# Interface mutations in a minibinder against a YaiI/YqxD family protein

The target was a YaiI/YqxD family protein from Coprobacillaceae. Its binding site was a largely helical surface on which exposed nonpolar side chains lay between acidic patches.

Target sequence: MRILIDGDATPDIEKIAFLCDKYDIKMIVYCDMNHFFDYESVIMCDQGNDSVDYAILKDVKKGDLVITQDYGEAGMLLTKGAIVVHPSGFIIDSNNIDSLLMTRYINGKMRKHQLVKGPKKRTQETRKRFLETIEGIISNEI

Starting minibinder, 70 residues: QFRFSESQKKALELFQRIAQRFLDLAKNEDYRYEARHALETFFRKFALFIDSPEARELVERIYDKYKERL

Structure prediction before any mutation:
């Protein structure tokens, strides 16, 4: 198992790196040319719209863990057999991806009529849930 | 003759499934314009991640058929 990280969009990367070291999991960080990260594996991507997302989708393998809040990317990652975790700490899978995609692309009027939740503020509790979800996945794959 | 990988087949199935859900939503006239916009926005994002020209062309054909029905 590997963990693939968008270095510009993923919270708590240092804590994820600690979990990867603890469980001997390879972490690969993808970033554009404007960022520097001090991790074992860093892939530098060209600047441009979605270049990091495209690089992750090109490199991802079945069983890899990817963190994203982009439900379009998440849907594609699932078609490649990846495990997908949202930064708020829930797993994106075949049971919820359709609803997440519908909610993402429906405007506010439609969301109100379907009683879907709006965006949530990230809290310390959300961060703890996020890291616990990642550790739970990692520890079960060993 | 086009041969699609298992991941490409799953991506096509995902796109068709979501496009059909937007079409079903559009059966209610109150949501028809929102469903059309949602389909277009979803298609534009989805197409960015398809790396096979054959799979992209098929997704575009599916999108055009659904857009005409909305």
């Amino acid at each position: 198992m590997r963990i693939l990280i968008d270095g510009d969009a993923t919270p708590d990367i240092e804590k994820i790196a600690f979990l990867c070291d603890k469980y001997d999991i390879k972490m690969i960080v993808y970033c554009d040319m404007n960022h520097f990260f001090d991790y074992e594996s860093v892939i530098m991507c060209d600047q441009g719209n979605d270049s990091v997302d495209y690089a992750i989708l090109k490199d991802v393998k079945k069983g890899d863990l990817v963190i994203t809040q982009d439900y379009g990317e998440a849907g594609m990652l699932l078609t490649k057999g990846a495990i997908v975790v949202h930064p708020s700490g829930f797993i994106i899978d075949s049971n919820n991806i359709d609803s997440l995609l519908m909610t993402r692309y429906i405007n506010g009027k439609m969301r109100k009529h379907q009683l879907v939740k709006g965006p949530k503020k990230r809290t310390q509790e959300t961060r703890k849930r996020f890291l616990e979800t990642i550790e739970g996945i990692i520890s079960n794959e060993i | 003759q086009f041969r699609f990988s298992e991941s490409q087949k799953k991506a096509l199935e995902l796109f068709q499934r979501i496009a059909q859900r937007f079409l079903d939503l559009a059966k209610n006239e109150d949501y028809r314009y929102e469903a059309r916009h949602a389909l277009e926005t979803f298609f534009r994002k989805f197409a960015l991640f398809i790396d096979s020209p054959e799979a992209r062309e098929l997704v575009e054909r599916i999108y055009d058929k659904y857009k005409e029905r909305l």

Helix 1 of the binder ran past target T79, D98, L101 and M102, while helix 2 met target Y105, M76, L57 and the acidic cluster of D50, D53 and D70. All structures and effects on binding came from computation, not experiment. Each variant was built from and compared with the current lead, initially the starting design. Mutated positions always belong to the binder.

## F22→E, Y31→W, K45→R and D51→S

F22 lay against target M102, Y105 and I106, Y31 touched target M110, and K45 formed salt bridges with target D50 and D70. D51 had no persistent partner. The variant was predicted to be strongly deleterious and could not be placed reliably on the target. A carboxylate in the nonpolar setting of F22 was a plausible cause.

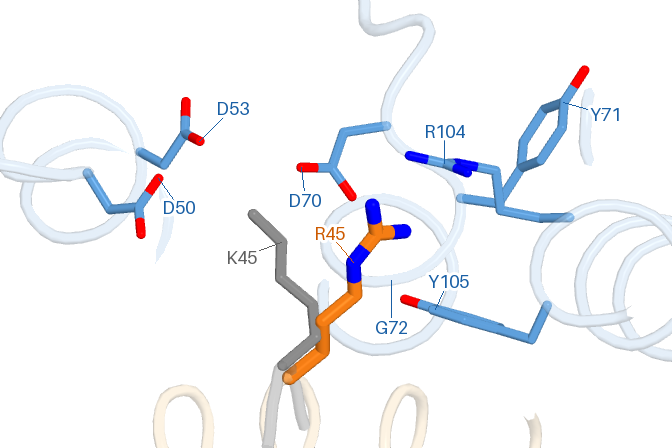
K45→R superimposed on the earlier pose near target D50, D53 and D70, with the old side chain gray, the new one orange and target residues blue. These views use one predicted model apiece and draw its polar contacts as dashes; a bond that most other predictions lack is treated as absent in the text.

## I18→M and F49→N

I18 contacted target D98 and L101, and F49 covered target D53, L57 and M76. This variant was a better predicted binder and became the current lead. M18 additionally reached target M102, while N49 kept target L57 and M76 but left D53. The longer reach of methionine or the removal of a phenyl ring from beside a carboxylate may have helped.

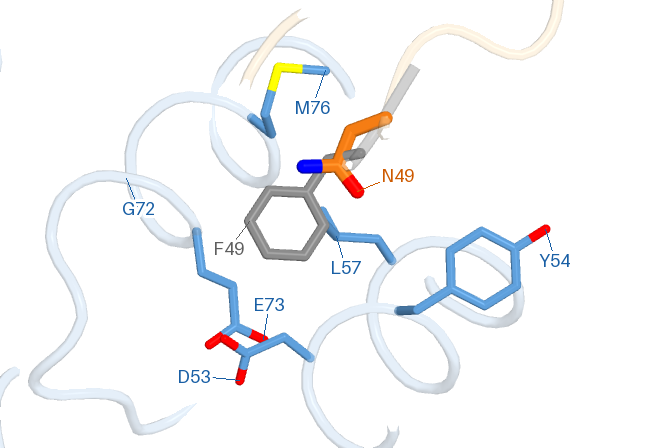
F49→N beside target D53, L57 and M76.

## T41→G and E68→A

T41 rested on target Y105, whereas E68, in helix 3, made no lasting target contact. The pair was predicted to be neutral and was not retained. G41 only grazed target Y105 and A68 stayed out of the interface, suggesting that the threonine contact contributed little.

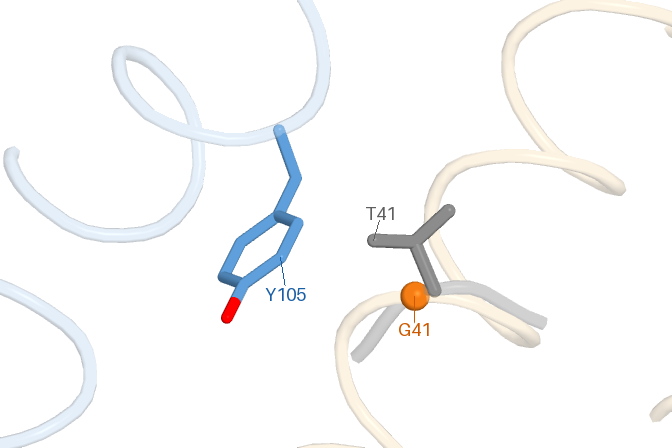
T41→G next to target Y105.

## A11→L, L25→Y, E34→Q and F42→L

In helix 1, A11 touched target T79 and L25 touched target I106. In helix 2, E34 brushed target I106 and F42 sat against target L101 and Y105. Together the mutations were predicted to be beneficial, and all were carried forward.

L11 now spanned target M76 and T79, Y25 kept I106, Q34 remained marginal, and L42 held Y105 but not L101. Binder K45 gained packing against target E73 and M76, and binder S7 traded a hydrogen bond to the target T79 backbone for contact with K80. Better filling of the space around target M76 was a possible explanation, although no mutation was isolated.

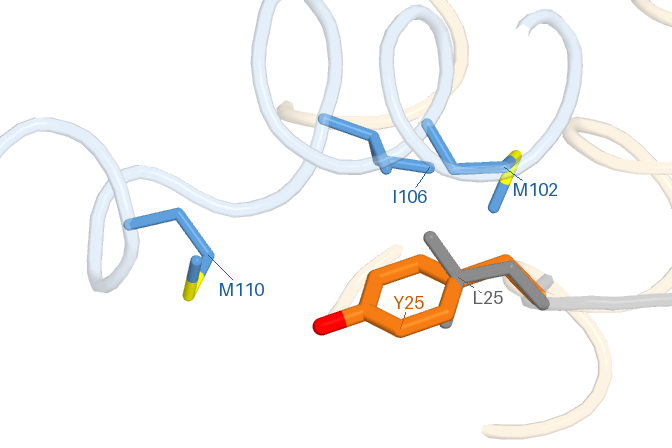
L25→Y with target M102, I106 and M110.

## K10→S, A35→L, F46→W and D51→S

K10 contacted target T79, A35 skimmed target I106, and F46 lay on target M76. In the current lead, loop residue D51 hydrogen-bonded to target Y54. The result was a much poorer predicted binder. L35 packed against target I106, and W46 added target L101 and a hydrogen bond to the G72 backbone. However, the bond to target Y54 disappeared, as did a salt bridge from binder K45 to target D53. These polar losses may have outweighed the gains.

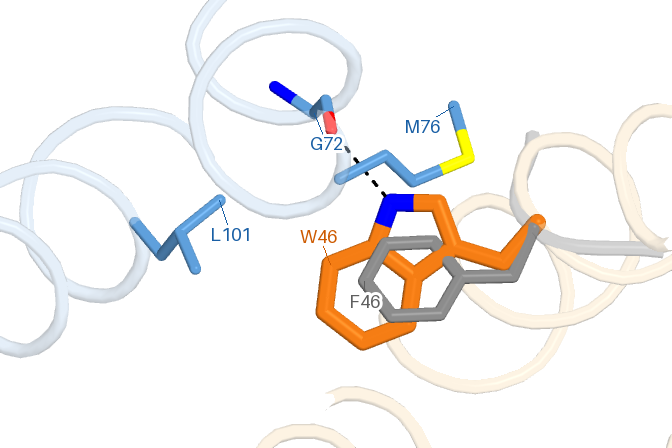
F46→W among target G72, M76 and L101.

## K10→I, L14→F, N49→Y and D51→S

On the target, K10 met T79, L14 met G75, N49 met L57 and M76, and D51 bonded to Y54. This combination was predicted to be highly deleterious. F14 extended to target I97 and L101, and Y49 to target D53 and Y54. Yet the hydrogen bond to Y54 and the salt bridge to D53 were again lost, and binder L11 left target M76. The larger rings may have shifted the binder away from these interactions.

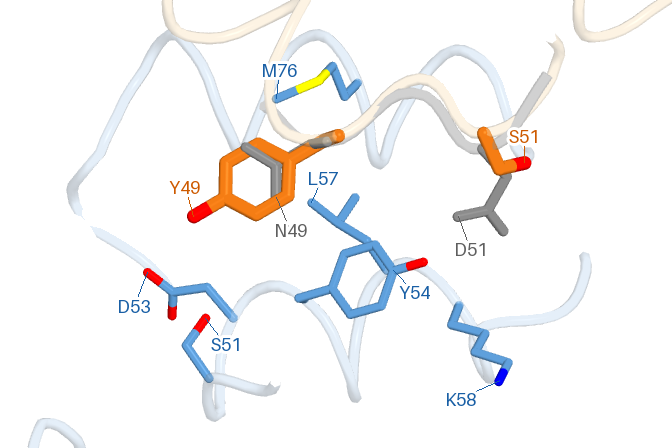
Binder N49→Y and D51→S near target D53, Y54, L57 and M76.

## A35→L and A38→I

A35 made only glancing contact with target I106, while A38 sat directly against target Y105 and I106. The variant was a far poorer predicted binder, with no dependable bound arrangement. A β-branched isoleucine at position 38 probably crowded a point where helix 2 approached the target closely, though L35 may also have contributed.

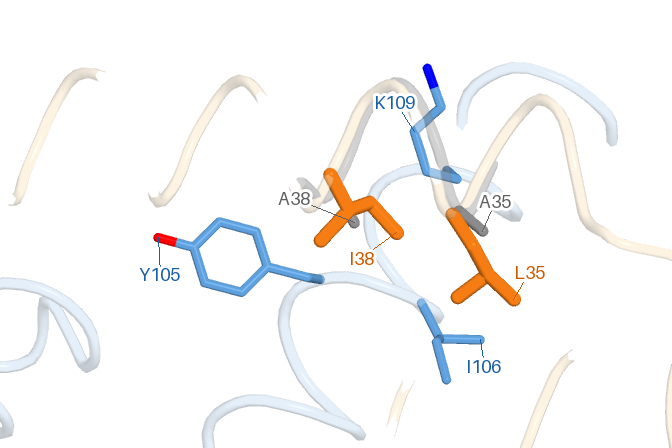
A38→I and A35→L facing target Y105, I106 and K109.

## K10→Y, L14→E, K45→H and L48→V

K10 and L14 touched target T79 and G75, respectively, and L48 grazed target D50 and Y54. K45 formed salt bridges with target D53 and D70 and lay along G72, E73 and M76. The set was predicted to be strongly deleterious, and its placement was uncertain. Likely liabilities included a charge at the nonpolar position 14 and the shorter reach of histidine toward the acidic cluster.

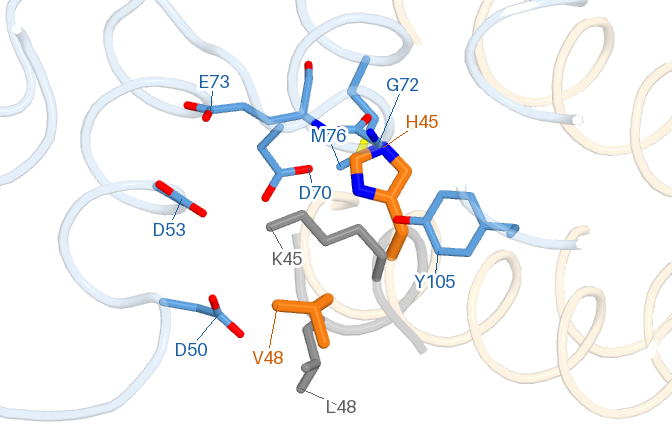
K45→H and L48→V superimposed on the earlier pose, with target D50, D53, D70 and E73.

## A38→W and N49→I

A38 abutted target Y105 and I106, and N49 contacted target L57 and M76. Mutating both gave a much poorer predicted binder that lacked a well-defined complex. An indole was probably too large for the space occupied by the alanine methyl group, although an effect of I49 could not be excluded.

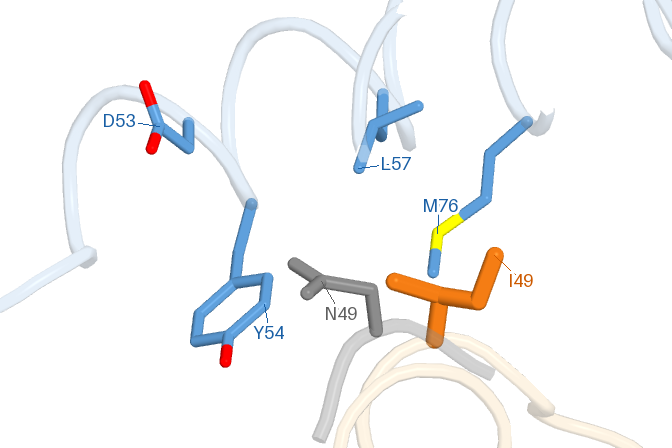
N49→I with target D53, Y54, L57 and M76.

## R17→E and L42→V

R17 formed a salt bridge with target D98, and L42 leaned on target Y105. These mutations were predicted to be severely deleterious, and no credible binding mode emerged. Charge reversal would be expected to repel target D98, while valine is shorter than leucine and less favorable in a helix.

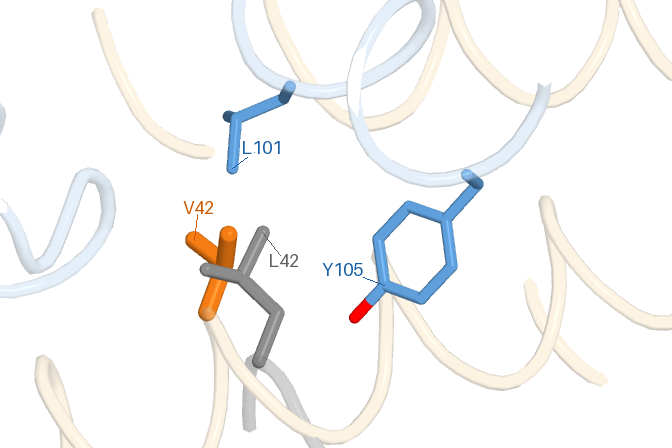
L42→V near target L101 and Y105.

## L11→V and A38→D

L11 bridged target M76 and T79, while A38 faced target Y105 and I106. A far poorer predicted binder resulted, and its position on the target was unresolved. Valine may have fallen short of target M76, and aspartate would be costly to bury against nonpolar side chains.

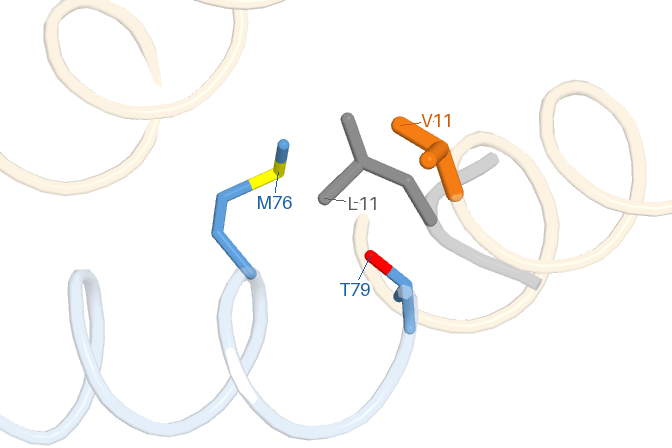
L11→V beside target M76 and T79.

## L14→P and F22→A

L14 lay over target G75, and F22 covered target M102, Y105 and I106. The pair was predicted to be highly deleterious, leaving no trustworthy model of the complex. Proline probably distorted helix 1, and alanine would have removed much of its hydrophobic contact surface.

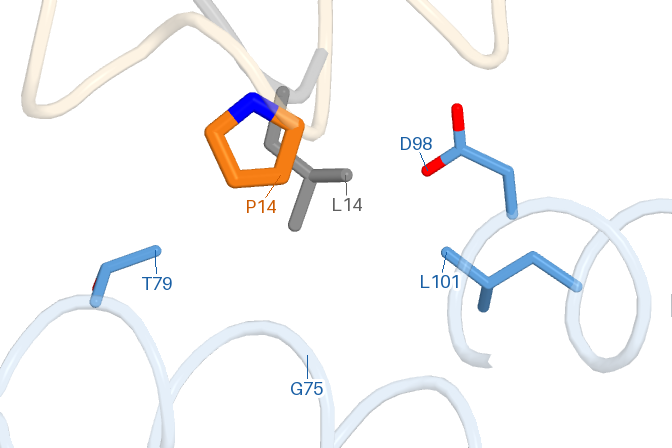
L14→P superimposed on the earlier pose, with target G75, T79, D98 and L101.

## S5→T, R21→L, D30→E and L48→Y

R21 packed against target D98 and M102 and formed a salt bridge with the former. L48 brushed target D50 and Y54, while S5 and D30 had no stable target partners. The variant was predicted to be neutral, so the current lead stood. L21 preserved the packing without the charge, Y48 remained peripheral, and binder S7 regained its bond to the target T79 backbone. The salt bridge at position 21 thus appeared dispensable, unless other changes compensated.

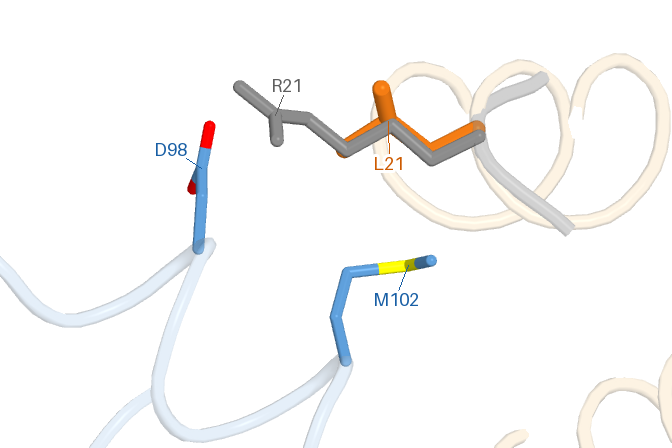
R21→L with target D98 and M102.

## S7→H, K10→S, L14→M and D51→E

S7, K10 and L14 contacted target K80, T79 and G75, respectively, and D51 bonded to target Y54. This was a much poorer predicted binder. The helix 1 positions kept their partners, and M14 added target T79 and I97, but E51 lost target Y54 and merely skimmed K58. Retaining the charge may not have sufficed if that hydrogen bond depended on the length of aspartate.

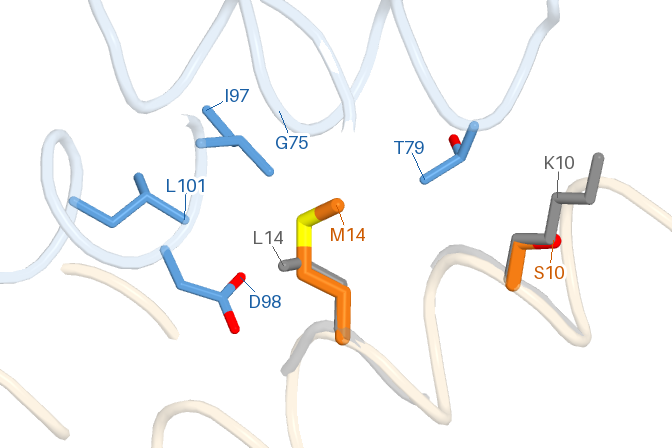
L14→M and K10→S near target G75, T79 and I97.

## L42→I and F46→M

L42 touched target Y105, and F46 touched target M76. The mutations were predicted to be strongly deleterious despite their conservative chemistry. I42 kept its partner, but M46 scarcely reached target M76, and binder S7, K45 and D51 lost their respective interactions with target K80, D53 and Y54. Side-chain shape here may have determined how the wider interface was seated.

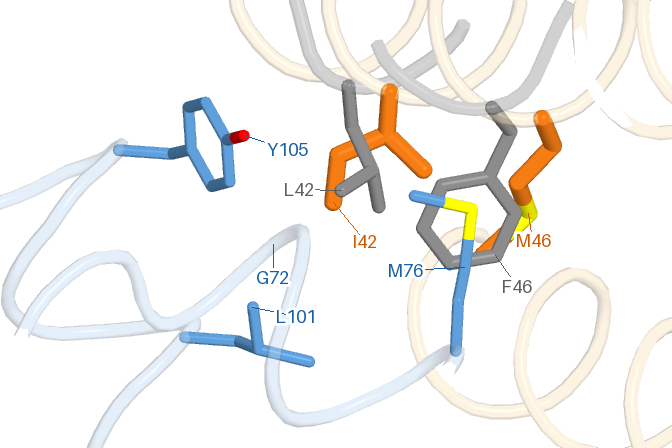
L42→I and F46→M among target G72, M76, L101 and Y105.

## T41→G and K45→Y

T41 rested on target Y105, while K45 paired with target D53 and D70 and ran along G72, E73 and M76. The variant was a better predicted binder and became the current lead. Y45 kept that packing and replaced the salt bridges with a hydrogen bond to target D53, while G41 made only faint contact with target Y105.

Because T41→G had appeared in a neutral variant, tyrosine was the likelier contributor, although the backgrounds differed. Its ring may have covered this surface at a lower desolvation cost than lysine while still offering a donor to the carboxylate.

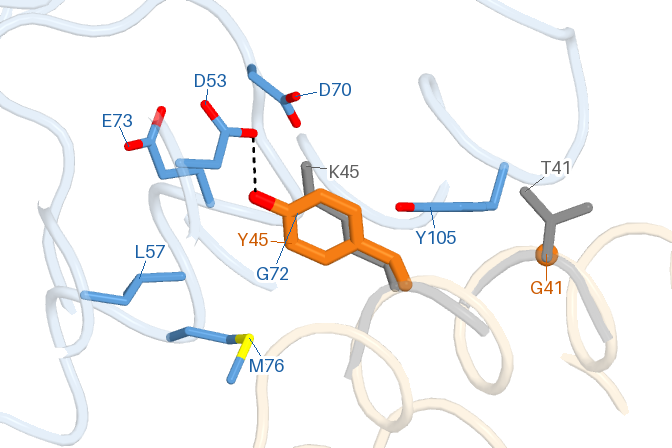
K45→Y and T41→G with target D53, D70, G72, E73, M76 and Y105.

## The final design and the preferences of the site

The best design overall carried A11→L, I18→M, L25→Y, E34→Q, T41→G, F42→L, K45→Y and F49→N. It was a far better predicted binder than the starting design, and its interface was modelled with confidence.

Final sequence: QFRFSESQKKLLELFQRMAQRFLDYAKNEDYRYQARHALEGLFRYFALNIDSPEARELVERIYDKYKERL

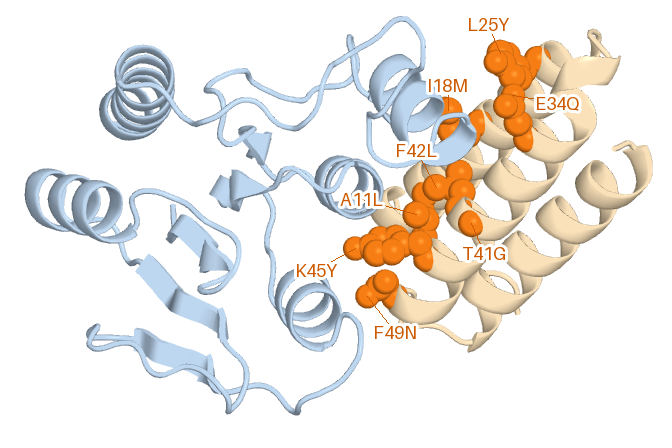
The final complex, with the target pale blue, the binder pale orange and side chains that differ from the start shown as orange spheres.

Since mutations were always combined, the preferences of individual positions remained inferences. On binder helix 1, the predictions favored leucines at 11 and 14 over target G75, M76 and T79, then methionine at 18 and aromatic rings at 22 and 25 across target L101, M102, Y105 and I106. Arginine at 17 complemented target D98, whereas the charge at 21 seemed optional.

On binder helix 2, they favored a small alanine at 38, leucine at 42 against target Y105, and phenylalanine at 46 against target M76. Near target D53, tyrosine at 45 combined packing with hydrogen bonding, a compact asparagine suited 49, and aspartate at loop position 51 engaged target Y54.

The predictions disfavored variants with bulk or charge at 38, β-branching at 42, acidic residues at 14, 17 or 22, proline within helix 1, or replacement of binder D51. Added packing did not rescue designs that gave up their polar interactions with target D53 and Y54.